# Mutating a minibinder against a nuclear transport factor 2 family protein

The target is a nuclear transport factor 2 family protein from an Acidimicrobiia bacterium.

Target sequence: MTTAERPITESRIREFFDACNAGDVDAIASFFTHDAVYYGSLGPDDDGTAYRGVDEVRAGMAAFLGNYRDAHYSDVSVHVLGDRGFATWTFSGVPPSGEPFRYRGVDILEFAGNLIKKKDAFRKERTEPTGR

Starting binder: GLKEEVLRELEDYVENGPKKSAWYYISLAISYYEEGKISREEYEQLMFAVADAAAEYREKLKELAKRR

Structure prediction before any mutation:
């Protein structure tokens, strides 16, 4: 039985984003513990939706990435702090309307060995511009 | 210092709801760390403090939503 006893590394987290950019939903799922939790945080008005268990996480990621042409995480900056970490990124894509978009965000992560057990996402879209 | 200023605003976030988004505070912590203005320990403390504040406030919103 292979367990994820090795500690998480920056390289491992970058591989997760590579899997996302490839649209490889089985690879994406392989980065999570069986009982992982993903919180889709949208700021003070979020609906509090949590995706519980690797099957829900897999389906949610697949549906999200499948909504865009050229869905892509760029400018990925990874910080590993023991069994916790963060990844900041820029997400871009082209929805069916044809108007490309981009926004910045962060995943705050908790690990069990080299697997993700909790992913809590925060994104720029809820921040108002300064008005310039 | 800079860490204490952010922590004070996060206490207000938890008590009274955000005046700024969680992303705003995350981006400040990142900038301060990358510019050498706070230590790695302070950076770690701030990043988790933002996540904790947001989670706590989200629980308050869930309590309100229970009324339906």

All structures and binding effects here are model predictions, not experimental measurements.

## Round 1: R40I+A51F+Y57F+R58N

R40I+A51F+Y57F+R58N scores far below the starting design, which remains the incumbent. In the binder's third helix, Ala51 originally rests against target Ile108 and Arg58 against target Tyr39, while Arg40 and Tyr57 make no consistent contact. The model cannot place the variant reliably. Crowding at position 51 or the shorter side chain at 58 could be responsible, but the mutations cannot be separated here.

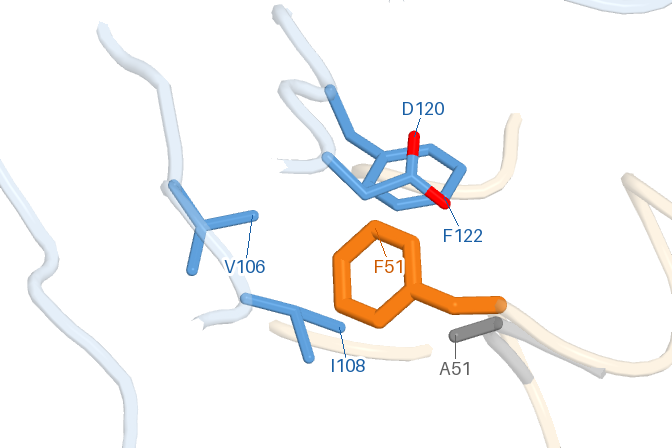
A51F overlaid on the incumbent's pose, with the old side chain gray, the new one orange, and target Val106, Ile108, Asp120 and Phe122 blue. Dashes in these pictures mark polar contacts in a single prediction; the text follows the consensus of the predictions, so the two can differ.

## Round 2: R58A

With R58A alone, predicted binding is greatly reduced. Alanine removes both the positive charge and the long side chain that lies against target Tyr39, and the binder no longer has a well-defined position. This suggests that Arg58 matters more than its modest contact implies.

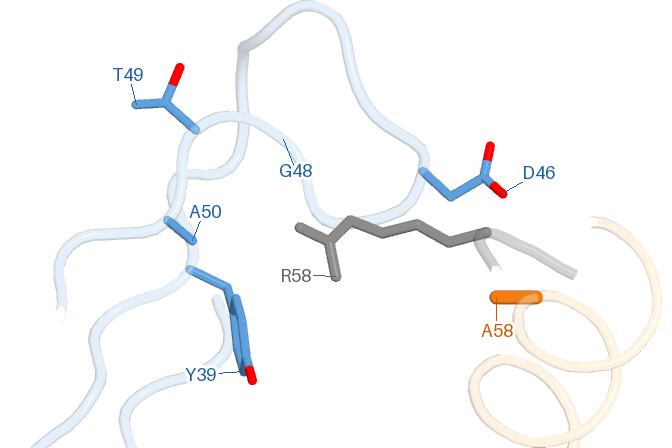
R58A beside target Tyr39, Asp46 and Thr49.

## Round 3: E34I+E44M+R58M+K62R

E34I+E44M+R58M+K62R is much less likely to bind than the incumbent, by the model. Of the binder residues replaced, Arg58 leans on target Tyr39, Glu44 grazes target Phe86, and Glu34 and Lys62 have no stable partner. The variant's placement is uncertain. Methionine offers length without charge and may be a poor substitute for arginine, although the other mutations could contribute.

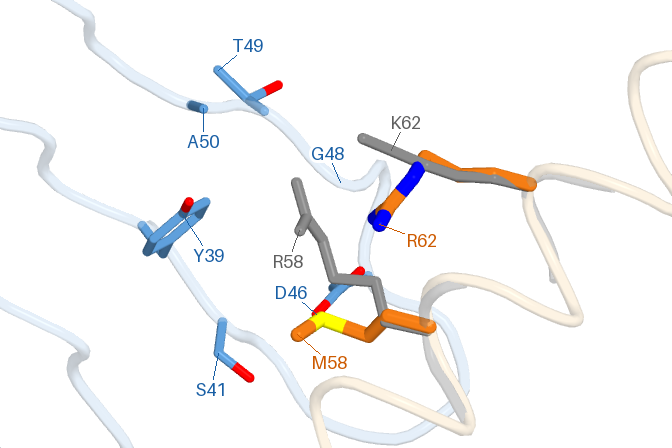
R58M and K62R overlaid on the incumbent's pose, near target Tyr39, Ser41 and Asp46.

## Round 4: W23R

W23R is predicted to impair binding. Trp23, in the binder's second helix, covers target Arg104, Gly105, Val106, Arg123 and Lys124, and with arginine there the model finds no convincing arrangement. An aromatic ring can lie against the backbone and the aliphatic parts of these residues. Arginine probably fits that surface less well, and it brings positive charge to an already basic patch.

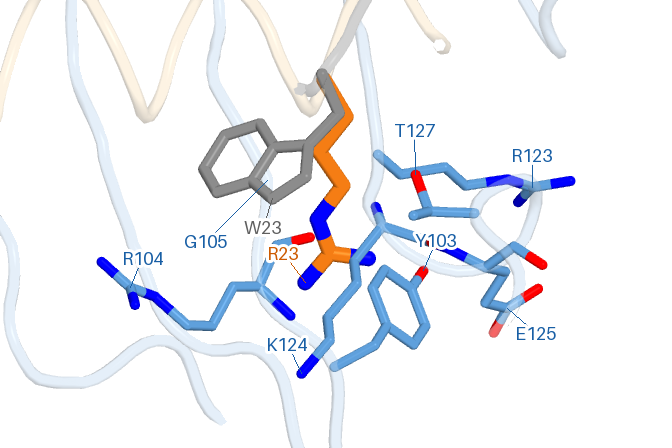
W23R superimposed on the incumbent's pose, with target Arg104, Gly105, Arg123 and Lys124.

## Round 5: W23F+Y33L+E35K+R58S

Predicted binding falls sharply with W23F+Y33L+E35K+R58S, and the starting design stays. The binder's ring at 23 shrinks, and serine replaces the arginine next to target Tyr39. Binder Tyr33 only brushes target His79 beforehand, and Glu35 has no regular contact. The new contacts cannot be read reliably, but round 2 makes the loss of Arg58 the leading suspect.

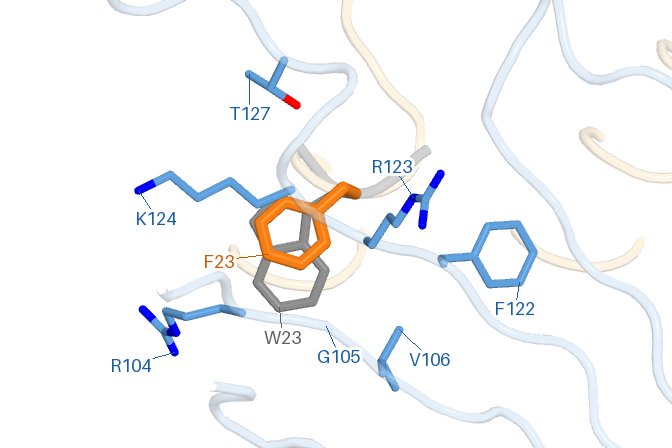
W23F overlaid on the incumbent's pose, among target Arg104, Val106, Phe122 and Lys124.

## Round 6: R40V

R40V leaves predicted binding essentially unchanged and is not carried forward. Binder Arg40 has no persistent contact in this design, and valine only skims target His79. A small hydrophobic residue seems to be tolerated here while adding little buried surface.

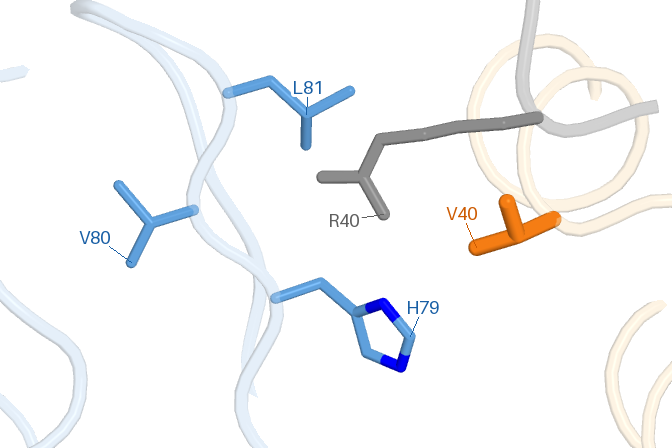
R40V near target His79, Val80 and Leu81.

## Round 7: R58Y

R58Y scores far below the incumbent. Tyrosine might seem a reasonable partner for target Tyr39, yet exchanging the binder's arginine for it leaves no dependable model of the complex. Since both a small residue and a large aromatic do badly as single mutations, the position probably needs arginine's charge, flexible reach or both.

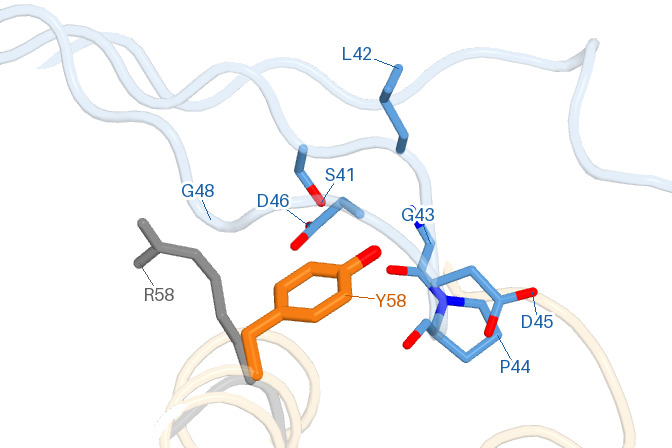
R58Y laid onto the incumbent's pose, beside target Ser41, Pro44, Asp45 and Asp46.

## Round 8: Y57L

Y57L makes the design less likely to bind, by the model. Binder Tyr57 has no lasting contact with the target, and the leucine variant cannot be positioned with confidence. The contacts do not explain this result.

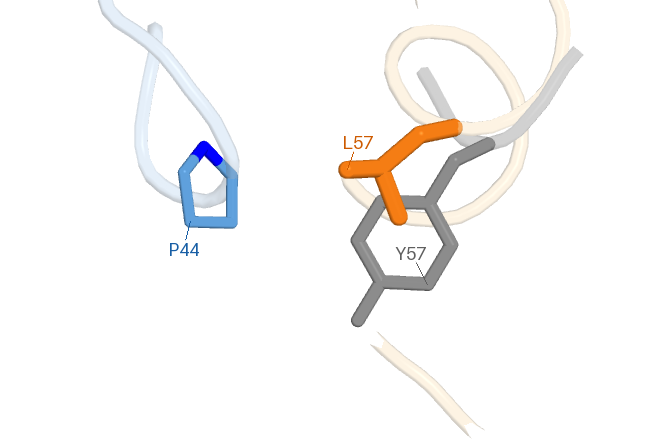
Y57L overlaid on the incumbent's pose, with target Pro44.

## Round 9: E44R

E44R is predicted to impair binding. Binder Glu44 has only glancing contact with target Phe86, and the arginine variant's docking is unresolved. Reversing the charge could be unfavorable near target Arg84, or the longer side chain could be hard to accommodate.

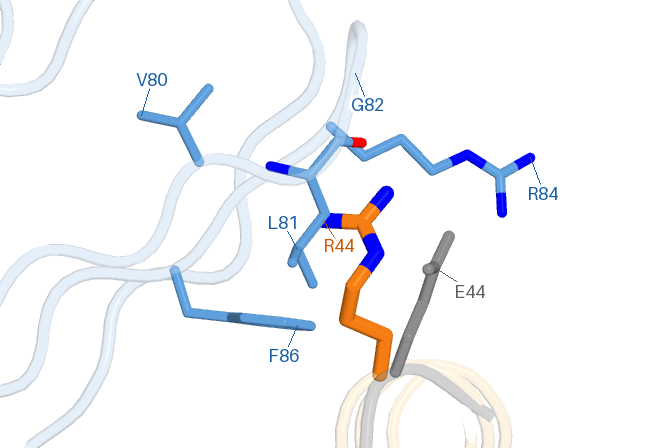
E44R superimposed on the incumbent's pose, near target Leu81, Arg84 and Phe86.

## Round 10: W23Y+R40V+F48E+R58I

For W23Y+R40V+F48E+R58I, predicted binding is greatly reduced. Binder Phe48 normally sits against target Arg84 and Phe86, so glutamate puts a charge where a ring provides packing. Arg58 is lost too, and the ring facing the target's basic patch changes. No trustworthy complex emerges. R40V is neutral alone, but the effects of the other mutations cannot be untangled.

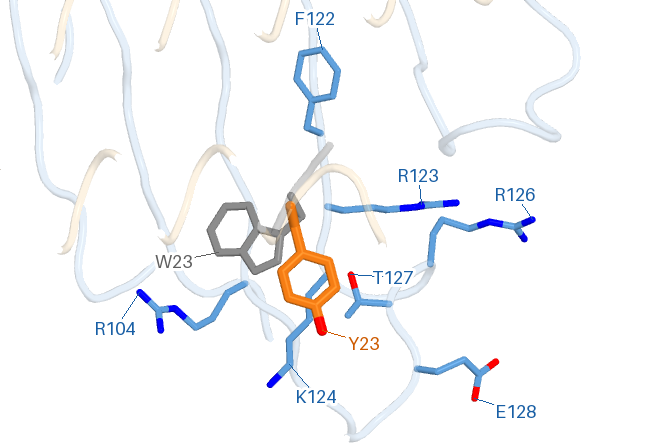
W23Y overlaid on the incumbent's pose, with target Arg104, Phe122, Arg123 and Lys124.

## Round 11: I26F

I26F is predicted to improve binding and becomes the incumbent. Ile26, in the binder's second helix, contacts target Val106 and Phe122. Phenylalanine keeps these partners and also reaches target Ile108. The larger side chain probably covers this hydrophobic part of the sheet more completely, and as the only mutation it can take the credit.

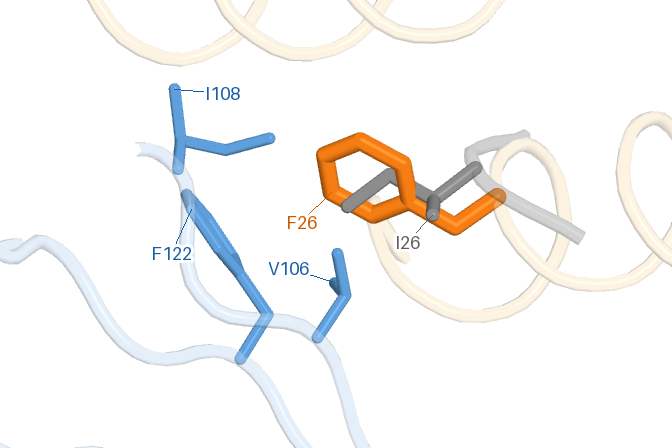
I26F against target Val106, Ile108 and Phe122.

## Round 12: W23F+F26I+M47F+F48R

W23F+F26I+M47F+F48R scores far below the new incumbent. Besides shrinking the ring at 23 and undoing the previous gain, it changes binder Met47, which now touches target Phe86 and Val106, and binder Phe48, which spans target Leu81, Arg84, Gly85 and Phe86. The variant has no clear binding geometry. Placing arginine beside target Arg84 plausibly adds repulsion to the lost packing.

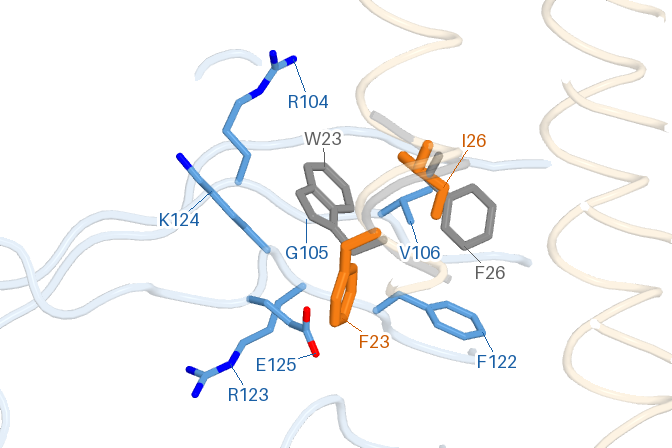
W23F and F26I laid onto the incumbent's pose, with target Arg104, Val106, Phe122 and Lys124.

## Round 13: W23F+Y43F+E44S+K62R

With W23F+Y43F+E44S+K62R, predicted binding is reduced, so the I26F design stays. Most contacts survive: binder Phe23 covers the same patch as tryptophan and adds target Phe122, Phe43 still meets target His79 and Phe86, and Arg62 keeps the salt bridge that Lys62 now makes with target Asp47.

The clearest loss is at binder position 44. In this incumbent, glutamate hydrogen-bonds to target His79 and nestles against His79, Leu81 and Phe86, whereas serine only grazes Phe86. That may explain the decline, though E44S is not tested alone.

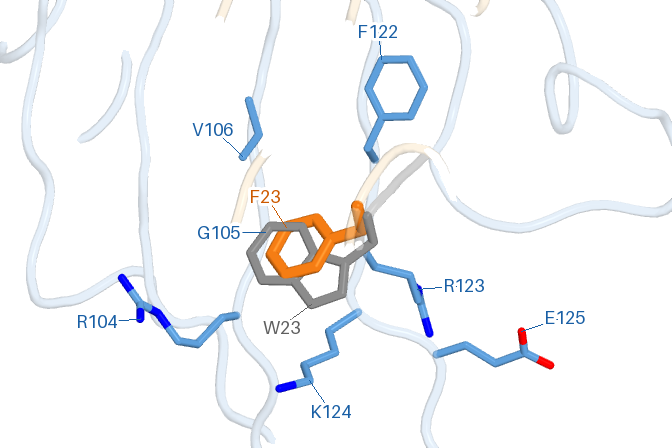
W23F among target Arg104, Gly105, Val106, Phe122, Arg123 and Lys124.

## Round 14: W23Y+R40Y+E44A+E63R

W23Y+R40Y+E44A+E63R is more likely to bind, by the model, and all four mutations join I26F in the incumbent. Binder Tyr23 keeps tryptophan's contacts. At binder position 40, tyrosine gives up the salt bridge that arginine now makes with target Glu10, stays against target His79 and adds a hydrogen bond to it. Binder Ala44 loses glutamate's bond to that histidine and only brushes target Leu81 and Phe86. Position 63 has no regular partner before or after.

Elsewhere, binder Phe48 gains target Ile108, binder Glu34 loses a salt bridge to target Arg104, and binder Tyr43 leaves His79. One reading is that Tyr40 takes over the His79 hydrogen bond, making a small residue at 44 affordable here, unlike in round 13. No single mutation can be credited, however.

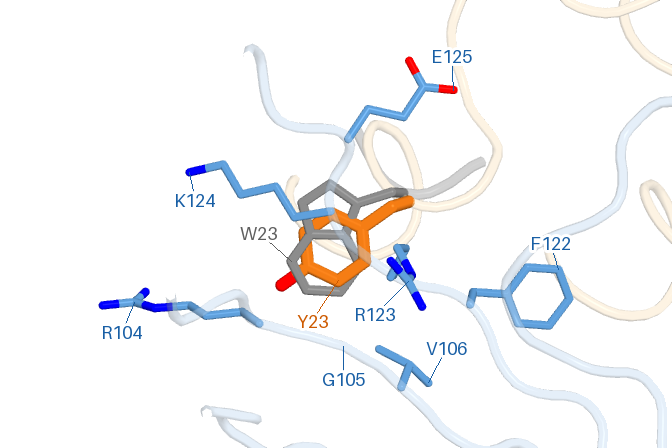
W23Y beside target Arg104, Gly105, Val106, Arg123 and Lys124.

## Round 15: D52L

D52L is predicted to impair binding severely. Asp52, in the binder's third helix, forms a salt bridge with target Arg84. Leucine is similar in shape but cannot pair with that charge, and the model no longer settles on a placement. The salt bridge therefore looks like an important support for the neighboring hydrophobic contacts.

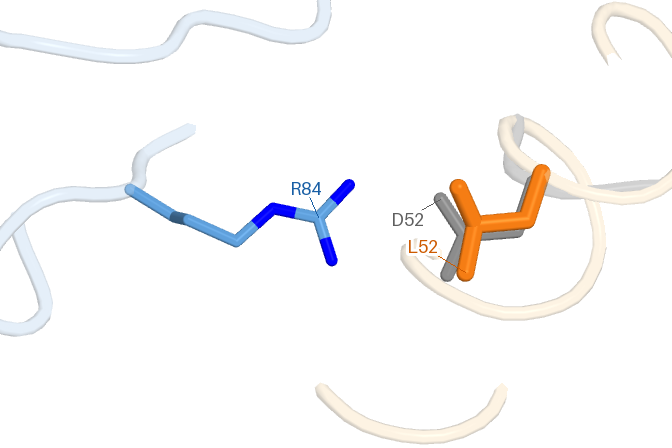
D52L overlaid on the incumbent's pose, next to target Arg84.

## Round 16: Y23L+F48Q+R58K+K62R

Y23L+F48Q+R58K+K62R scores far below the incumbent. It removes the binder's aromatic rings at 23 and 48, both broadly engaged with the target. Binder Arg58 now forms a salt bridge with target Asp120, which the shorter lysine might not reproduce, and K62R retains a positive charge at a position close to target Arg52. With the variant's geometry uncertain, lost aromatic packing is a reasonable but unproven explanation.

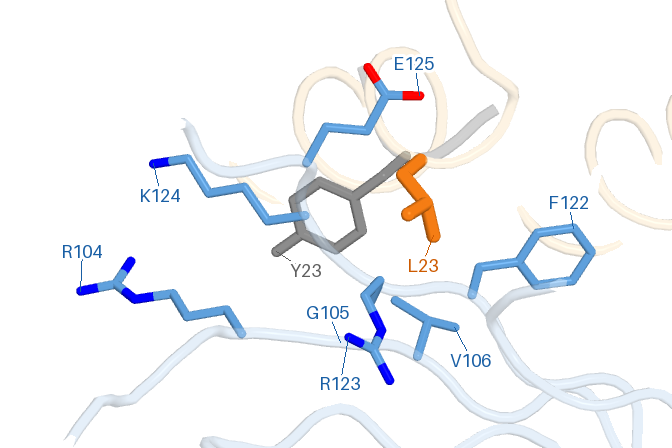
Y23L superimposed on the incumbent's pose, with target Arg104, Val106, Arg123 and Lys124.

## Round 17: L61R

With L61R, predicted binding is improved, and the mutation is kept. Leu61, in the binder's third helix, has no sustained target contact. Arginine lies against Asp46 in a target loop and forms a salt bridge with it. The gain probably comes from extending the interface to an acidic residue that leucine cannot pair with.

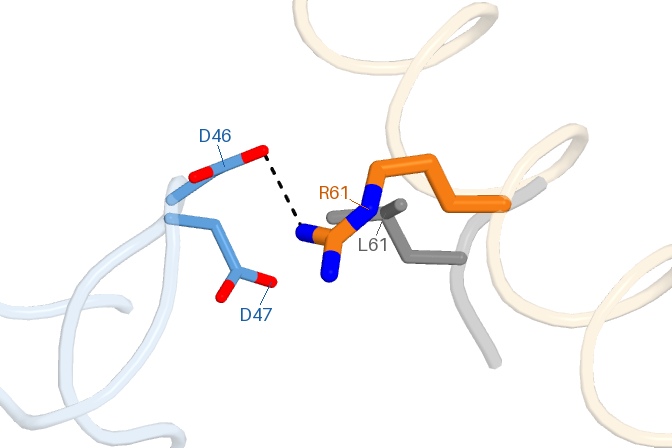
L61R beside target Asp46 and Asp47.

## The best design and what the predictions favor

The best design carries W23Y+I26F+R40Y+E44A+L61R+E63R. It scores far above the starting binder, and its interface is confidently predicted.

Final binder: GLKEEVLRELEDYVENGPKKSAYYYFSLAISYYEEGKISYEEYAQLMFAVADAAAEYREKRKRLAKRR

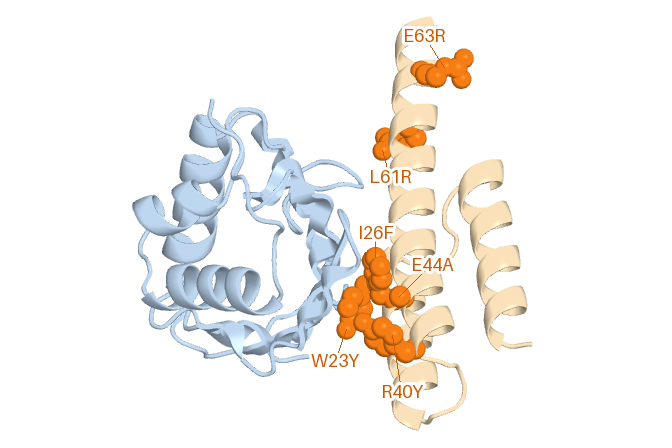
The whole final complex, with the target pale blue, the binder pale orange and the side chains that differ from the start as orange spheres.

The predictions favor aromatic and hydrophobic side chains across the target's sheet. Binder Phe26 has the most direct support, covering target Val106, Ile108 and Phe122. Binder Tyr43, Met47 and Phe48 gather around target Phe86, with Phe48 also reaching Leu81, Arg84, Gly85 and Ile108. Smaller contacts complete the surface: binder Ala22 and Ala54 meet target Phe122, Ala51 meets target Ile108, and Ile30 meets target Thr88. Binder position 23 suits tryptophan or tyrosine against the basic patch around target Arg104 and Lys124.

Around this core, the model favors matched polar partners: binder Asp52 for target Arg84, binder Arg58 for target Tyr39 and Asp120, and binder Arg61 for target Asp46. Every variant lacking Arg58 scores far lower, even though this arginine ends up near the like-charged target Lys118. A hydrogen bond to target His79, supplied by binder Tyr40 in the final design, also appears useful.

The predictions argue against replacing binder Arg58 or Asp52, putting arginine at 23 or 44, and changing Tyr57 to leucine despite its lack of contact. Polar or charged replacements for Phe48 also look unfavorable, although that evidence comes only from combined mutations.